# Antibody edits against a Cro/CI family transcriptional regulator

The starting design is an antibody Fv modelled against a Cro/CI family transcriptional regulator from Betaproteobacteria. All structures and effects on binding are computed predictions, not measurements.

Target sequence: MQNTSPVGCAAQFVGGLTVLARILEVAPPTVHEWKVGKRPVPAARCLAIELATKGTVTRKQLRPDDWHKYWPELAQAPANTAQAATETVAGQGA

Starting Fv: VH: DVQLQESGPGLVKPSQSLSLTCSVTGYSITRDYNWSWIRQFPGNKLEWMGYIMFDGHTQFNPSLKSRFSITRDTSKNQFFLKLNSVTTEDTATYYCTRTDFQYFAMEFWGQGTSVTVSS VL: DIQLTQTTSSLSASLGDRVTISCRASQDIYKELNWYQQKPDGTVKLLIYYASSLQSGVPSRFTASGSGRDYSLAISNLEQEDIATYFCQQGDENPWTFGGGTKLEIK

A model of the two together, with the target as the first chain:
């Protein structure tokens, strides 16, 4: 069993698995199944999770095997690397 | 090997602030996980107080609300608690822990530090 | 807040016995339940995560089960080192609460 997961991280960011389910308007068992890998996080839900965590958990992390099919634009480098480098990196591995 | 060690004063007067340090070795507090404070009251009751996530975000027990904060010094690999306006009801043993994301399991605990709030 | 109730606060047993410690949640917690051992010197160790999964380095005589609201920890073939207080803890939502503990003593 893994000690870390994107869904688990998102849950702890917002205050729990049940809290995450409420934010996404899904039943709590659904979020639990995503966390343990029984079902993938639907692509339509991934942006809401990313936004709820203020980017701490990304769509790429939520669908690591097929994010290219849904969000090919995420393969591009930022248009201005200097703007990306000026973002605060508090707490994240810099 | 991950190790956590609490430090700080063992005696605090009522109405003052309690400050404690957790020193972490063997793992960077900015790499992963949540870094939590837990306290144990006389009579064995355990209470989760809050955590600071690897990216600096925090969650707190609602019961502690405006009295409690967690900060960190990433260059020293330390995180801190501050509890304001303490009373004798804050007398407890304080533990720091590393908490995983998958199960909210606290695999690593410090040894605990006893804090008495007394005039 | 999710309450976790360990109705037995103290339990006496003999070396070699099997004991069971119960934990009841005030609502479904979807197996998000962990068990801890606290030795008399205050050191705390994770035993079980996710209702039934054994933490690395924990003897196989520790087992656990449960779902919904009802969970249990069993210790077979009790040894001297098992004298401790056992706590359940839920991982479902803030505040992440603990049970009141069950102290295991040798009679």
């Amino acid at each position: 069993m893994q000690n870390t997961s994107p869904v688990g991280c998102a849950a702890q960011f917002v205050g729990g698995l049940t809290v995450l389910a409420r934010i996404l308007e899904v039943a709590p068992p659904t979020v639990h199944e995503w966390k343990v890998g029984k079902r993938p996080v639907p692509a339509a839900r991934c942006l809401a999770i990313e936004l709820a965590t203020k980017g701490t958990v990304t769509r790429k992390q939520l669908r690591p095997d097929d994010w290219h099919k849904y969000w090919p634009e995420l393969a591009q480098a930022p248009a201005n690397t200097a703007q990306a480098a000026t973002e605060t990196v508090a707490g994240q591995g810099a | 090997d991950v190790q956590l060690q609490e430090s700080g004063p063992g005696l605090v007067k009522p109405s003052q602030s309690l400050s404690l340090t957790c020193s972490v070795t063997g793992y960077s507090i900015t790499r992963d996980y949540n870094w939590s404070w837990i306290r144990q009251f006389p009579g064995n009751k355990l209470e989760w107080m809050g955590y600071i996530m690897f990216d600096g975000h925090t969650q707190f027990n609602p019961s502690l609300k405006s009295r409690f904060s967690i900060t960190r010094d990433t260059s020293k690999n330390q995180f801190f608690l501050k509890l304001n306006s303490v009373t004798t009801e804050d007398t407890a043993t304080y533990y720091c822990t590393r908490t995983d994301f998958q199960y909210f399991a606290m695999e690593f605990w410090g040894q605990g530090t006893s804090v008495t709030v007394s005039s | 807040d999710i309450q976790l109730t360990q109705t037995t606060s103290s339990l006496s047993a003999s070396l070699g016995d099997r004991v069971t410690i119960s934990c009841r949640a005030s609502q479904d917690i979807y197996k998000e339940l962990n068990w801890y051992q606290q030795k008399p010197d205050g050191t705390v160790k994770l035993l079980i995560y996710y209702a039934s999964s054994l933490q690395s380095g924990v003897p196989s005589r520790f087992t656990a089960s449960g779902s919904g609201r009802d969970y249990s920890l069993a210790i077979s073939n009790l040894e001297q080192e098992d004298i401790a207080t056992y706590f359940c803890q839920q991982g479902d939502e803030n505040p992440w609460t603990f049970g009141g503990g069950t102290k295991l003593e040798i009679k």

Numbering is sequential along each chain. Antibody residues are labelled heavy or light, and unlabelled residues belong to the target.

The heavy chain surrounds the helix bearing G8, C9, Q12 and F13, and reaches T56 with CDR-H2. The light chain covers G15 through T18, along with the helical residues P28, P29, H32, K35 and V36. Each design is made from, and compared with, the best so far, called the template.

## Heavy T30S and light S53N

Heavy T30S with light S53N is predicted to help binding. These positions, in CDR-H1 and CDR-L2, have no steady hold on the target before or after, so contacts do not explain the gain. Both edits enter the template.

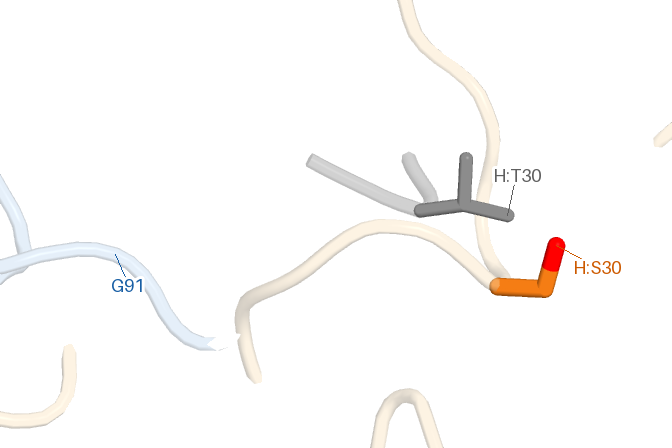
Heavy T30S with target G91; close-ups show the old side chain in gray, the new one in orange and target residues in blue. These views use one predicted model apiece and draw its polar contacts as dashes; the discussion ignores those that don't recur across predictions.

## Heavy N34Q and Q102S

In the heavy N34Q and Q102S mutant, predicted binding is greatly diminished. Heavy Q34 in CDR-H1 still hydrogen bonds to Q12. In CDR-H3, the short heavy S102 keeps its backbone bond to K35 but gives up the side-chain bonds to S5 and the K35 backbone. The antibody repositions, losing the heavy D55 bond to T56 and the backbone bonds from heavy D100 and F101 to Q12. Either edit could be responsible.

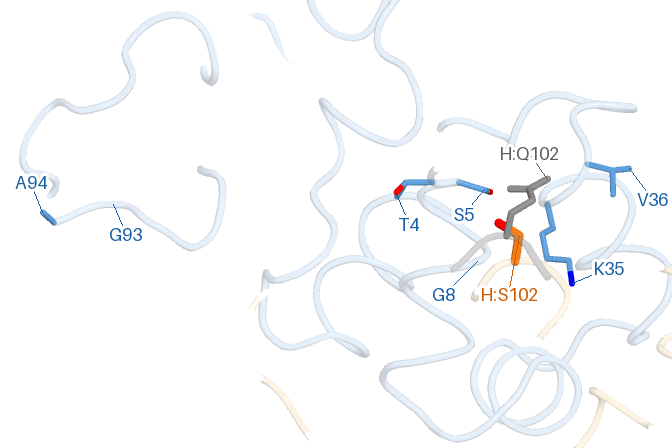
Heavy Q102S with target S5, G8, K35 and V36.

## Heavy N34Y and Q59M

For heavy N34Y with Q59M, the predicted binding outlook is strongly negative. No reliable binding arrangement emerges. In the template, heavy N34 hydrogen bonds to Q12, and heavy Q59 in CDR-H2 to the F13 backbone. Tyrosine may crowd the first site, and methionine cannot supply the same bond at the second.

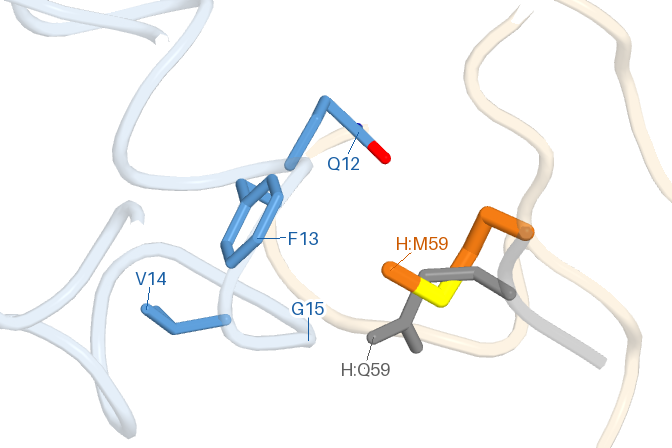
Heavy Q59M with target Q12, F13, V14 and G15.

## Heavy Y33S

Given heavy Y33S, binding is expected to be essentially unaltered. Removing this CDR-H1 ring ends its contact with N3, and heavy F101 no longer rests against Q12. The ring appears dispensable, but the template is retained.

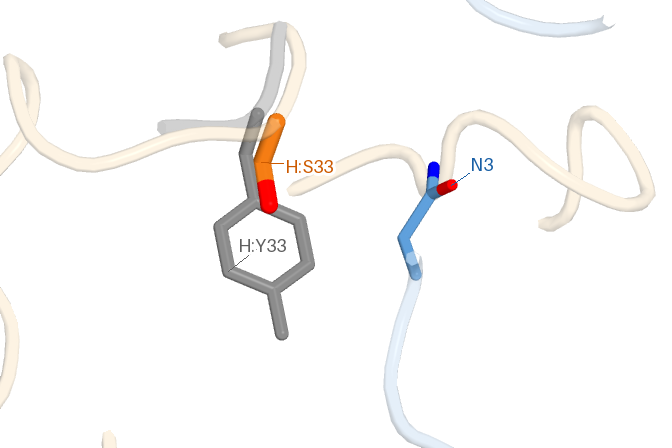
Heavy Y33S with target N3.

## Light Y30R and E32D

With light Y30R and E32D in place, modelled engagement is far worse than the template's. The complex cannot be placed with confidence. In the template's CDR-L1, light Y30 lies against P28, P29 and H32, while light E32 touches L17 and H32 and forms a salt bridge with K35. Arginine lacks a ring to lay against the prolines, and the shorter aspartate may not reach the lysine, though the effects are not separated.

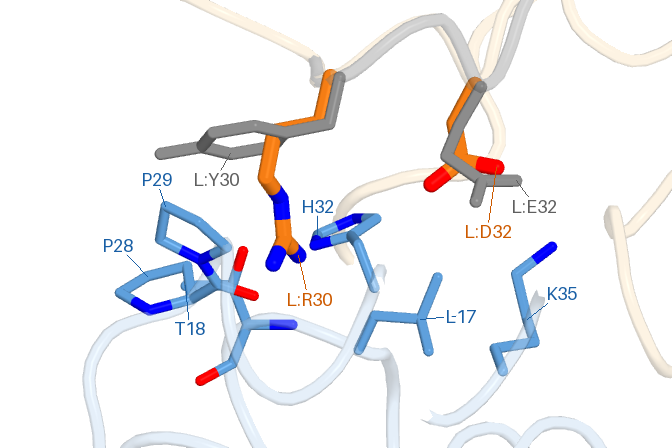
Light Y30R and E32D, overlaid on the earlier pose, with target L17, P28, P29, H32 and K35.

## Heavy F101V

Heavy F101V is predicted to hurt binding severely. The phenylalanine in CDR-H3 covers G8, C9 and Q12, whereas valine retains only the contact and backbone bond with Q12. Heavy F54 moves from T56 to C9, and heavy Q102 loses its bond to the K35 backbone. Glycine leaves the helix surface open, and valine is probably too small to cover it.

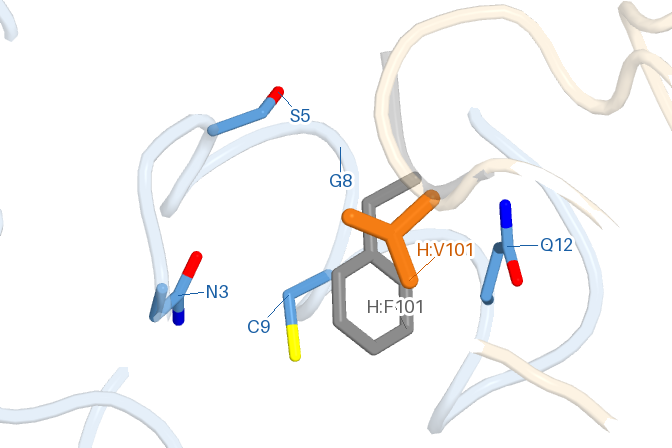
Heavy F101V with target G8, C9 and Q12.

## Heavy D100N and F101S

The heavy D100N and F101S mutant shows sharply reduced predicted binding. Heavy N100 stays against M1 and bonds to the Q2 backbone, heavy S101 leaves G8 and C9 uncovered, and neither keeps its backbone bond to Q12. New contacts from heavy Q102 to K35 and heavy F104 to A11 do not compensate. Losing the ring may be explanation enough, as with valine, but heavy D100N could contribute.

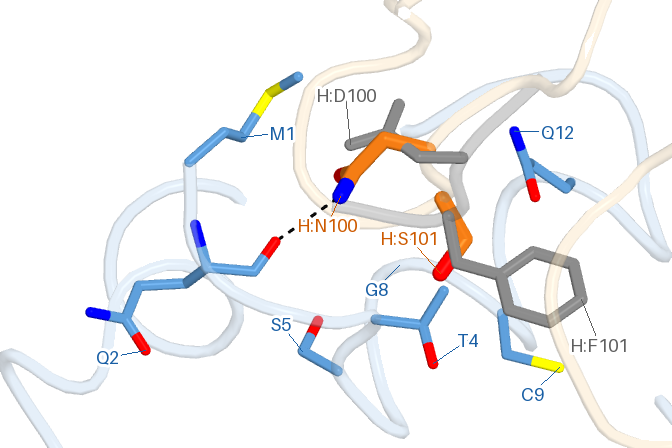
Heavy D100N and F101S with target M1, Q2, G8, C9 and Q12.

## Heavy Y33H

The computed outlook for heavy Y33H is negative. Histidine keeps the contact with N3 and adds a hydrogen bond to it, while heavy F104 gains A11. Heavy F101 loses its contact with Q12, but that also happens with the neutral serine edit, so the contacts leave this decline unexplained.

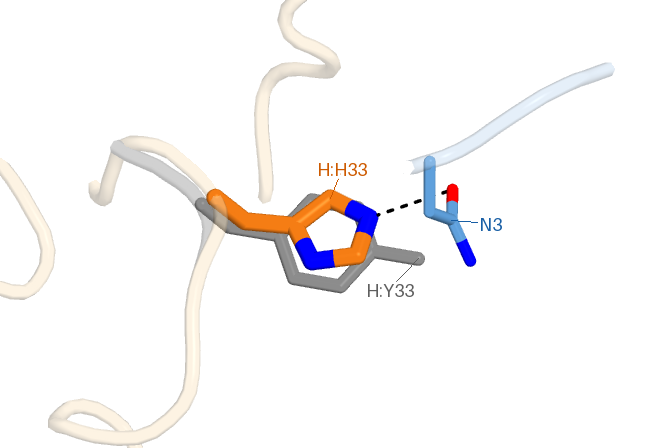
Heavy Y33H with target N3.

## Heavy D55N and Q59R

Given heavy D55N and Q59R, both in CDR-H2, the model expects improved binding. Heavy N55 preserves the hydrogen bond to T56 without a charge. The longer heavy R59 trades the F13 backbone bond for one to the V14 backbone and lies along V14 and G15. Arginine plausibly suits the exposed carbonyls at this helix end.

The antibody resettles, bringing heavy F104 against G8, L17 and K35. It gives up the heavy F101 backbone bond to Q12, the heavy Q102 bond to S5 and the light W96 contact with G15. Neither edit can be credited alone, and both join the template.

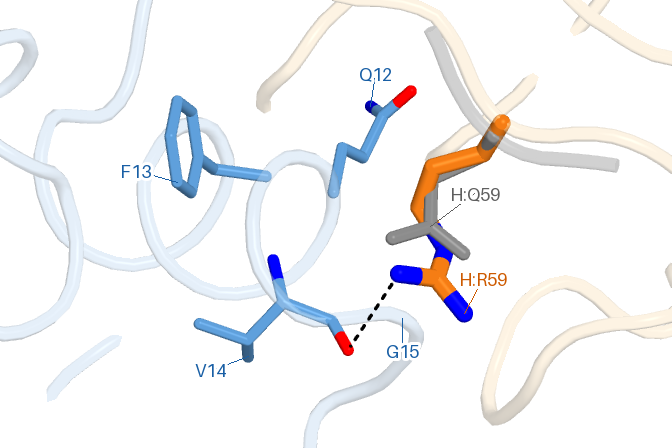
Heavy Q59R with target Q12, F13, V14 and G15.

## Heavy Y103H and F104Y

With heavy Y103H and F104Y in CDR-H3, the target is predicted to be engaged much less well. Heavy Y103 touches M1 in the template, and heavy F104 sits among G8, Q12, L17 and K35. Neither replacement makes lasting contact. The Fv is displaced, and heavy N34 and D100 lose their bonds to Q12, as does heavy H57 to the F13 backbone. The added hydroxyl may not fit the enclosed phenylalanine site, although it is not tested alone.

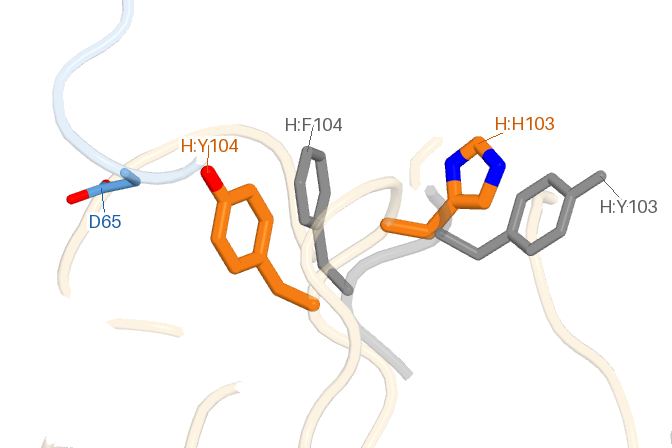
Heavy Y103H and F104Y, with the old binder overlaid on the new pose and target D65 drawn.

## Heavy M53I and D100S

Heavy M53I with D100S is computed to hurt binding. In CDR-H2, methionine rests against F13, whereas isoleucine only grazes Q12, F13 and T56. Heavy S100 keeps the backbone bond to Q12 and adds contacts with M1 and N3. The shorter, branched isoleucine may fit the F13 ring poorly, but the serine could share responsibility.

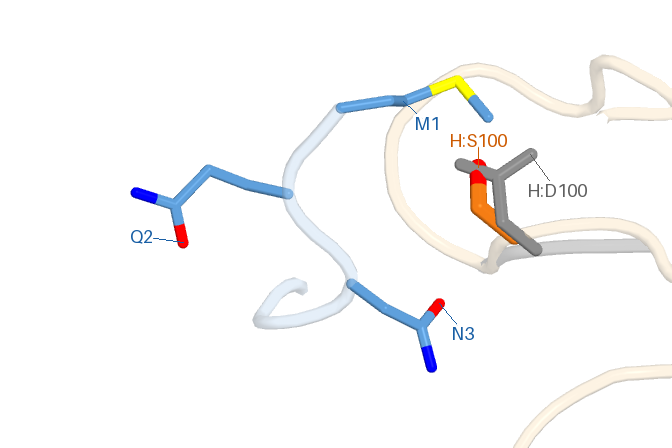
Heavy D100S with target M1, Q2 and N3.

## Heavy F101Q and light Q55W

In the heavy F101Q and light Q55W mutant, predicted binding falls steeply. No dependable complex is obtained. Light Q55 in CDR-L2 only brushes M1 in the template, whereas heavy F101 covers G8, C9 and Q12. The result fits a need for that ring, though the bulky tryptophan may also interfere.

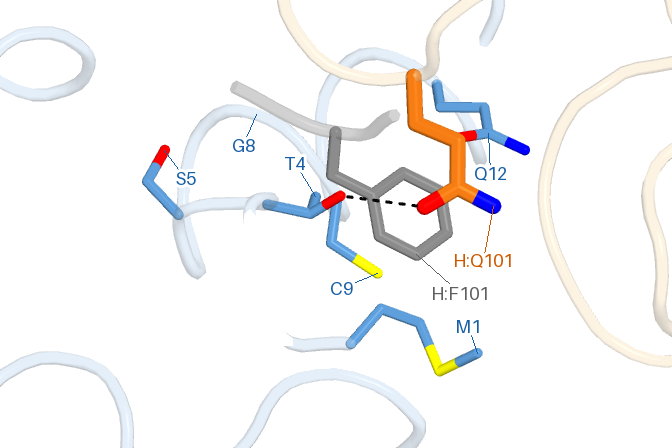
Heavy F101Q with target G8, C9 and Q12.

## Heavy N34Q

For heavy N34Q alone, the predicted outlook is unfavorable. Glutamine keeps the hydrogen bond to Q12 and presses against it. Heavy M53 gains contact with Q12 and heavy R59 a bond to the F13 backbone, but heavy D100 loses its backbone bond to Q12 and heavy F54 leaves T56. The extra methylene seems to disturb the fit around Q12.

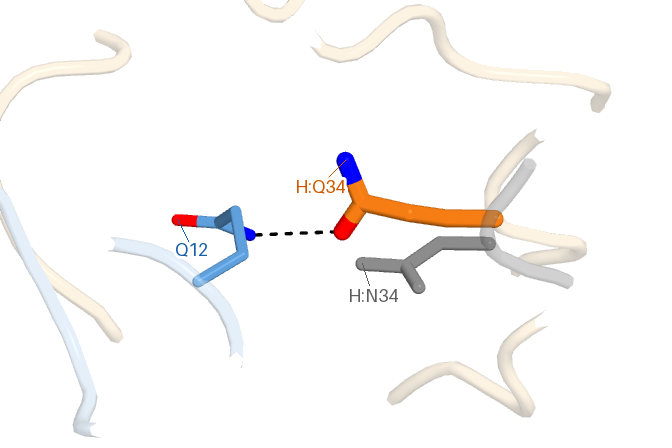
Heavy N34Q with target Q12.

## Heavy D100P and light Y49E

Given heavy D100P and light Y49E, expected binding is about the same. Proline retains the backbone bond to Q12, suggesting that the aspartate side chain is not essential. The framework residue light E49 loses the tyrosine's contact with M1. Heavy N34, heavy F104 and light E93 gain contacts with Q12, A11 and V19, respectively, while heavy Q102 loses its bond to the K35 backbone. The template is unchanged.

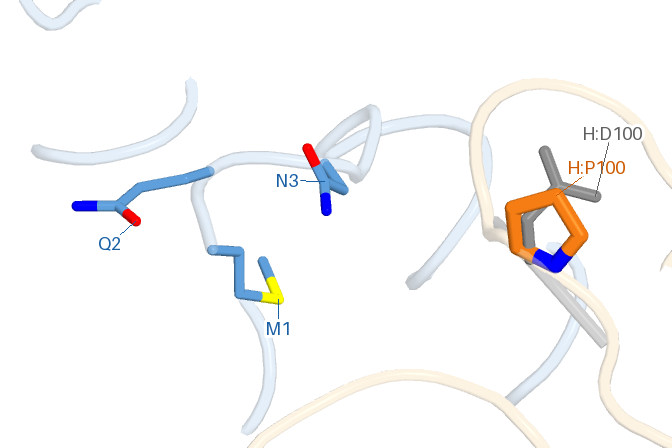
Heavy D100P with target M1, Q2 and N3.

## Heavy N34S

With heavy N34S in place, modelled engagement is better than the template's. Serine maintains the hydrogen bond to Q12, and heavy M53 now contacts Q12 as well. Since glutamine makes this bond too and fares worse, the advantage probably lies in making it with less bulk. The edit enters the template.

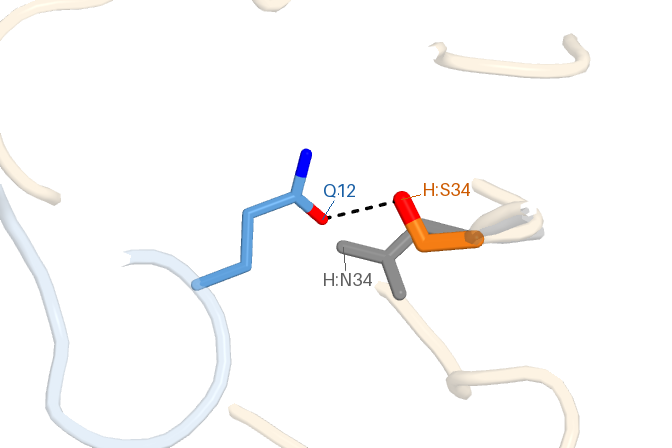
Heavy N34S with target Q12.

## Heavy S34R

Heavy S34R is predicted to hurt binding badly. The model finds no convincing placement for the Fv. A long, charged arginine probably cannot fit where serine bonds to Q12, in line with the other enlargements at this position.

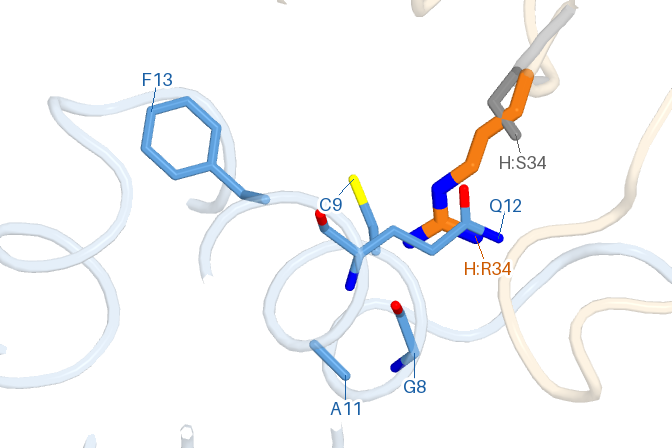
Heavy S34R, overlaid on the earlier pose, with target G8, C9, A11, Q12 and F13.

## The resulting design

The best design carries heavy T30S, N34S, D55N and Q59R with light S53N. Its interface is modelled with confidence, and its predicted binding is far better than that of the starting Fv.

Final Fv: VH: DVQLQESGPGLVKPSQSLSLTCSVTGYSISRDYSWSWIRQFPGNKLEWMGYIMFNGHTRFNPSLKSRFSITRDTSKNQFFLKLNSVTTEDTATYYCTRTDFQYFAMEFWGQGTSVTVSS VL: DIQLTQTTSSLSASLGDRVTISCRASQDIYKELNWYQQKPDGTVKLLIYYASNLQSGVPSRFTASGSGRDYSLAISNLEQEDIATYFCQQGDENPWTFGGGTKLEIK

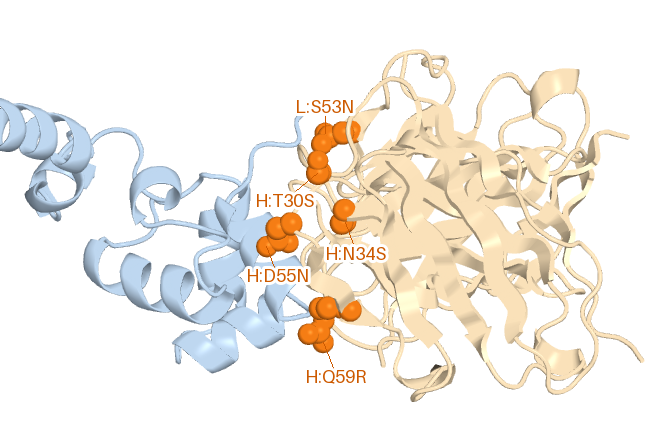
The final complex, with the target in pale blue, the binder in pale orange and side chains that differ from the start as orange spheres.

## What the target wants from a binder

The predictions favor a close fit around Q12, with a small hydrogen-bonding side chain at heavy 34 and a backbone bond from heavy 100. They favor phenylalanine at heavy 101 to cover G8 and C9.

Paired edits give less certain support for phenylalanine at heavy 104, methionine at heavy 53 against F13, and glutamine at heavy 102 reaching K35. The same holds for asparagine at heavy 55 bonding to T56, arginine at heavy 59 along V14 and G15, tyrosine at light 30 over the prolines, and glutamate at light 32 opposite K35.

The predictions argue against enlarging heavy 34, removing the heavy 101 ring or placing histidine at heavy 33. Contacts with M1 through N3 appear to offer little, and an added hydrogen bond there does not by itself signal a better design.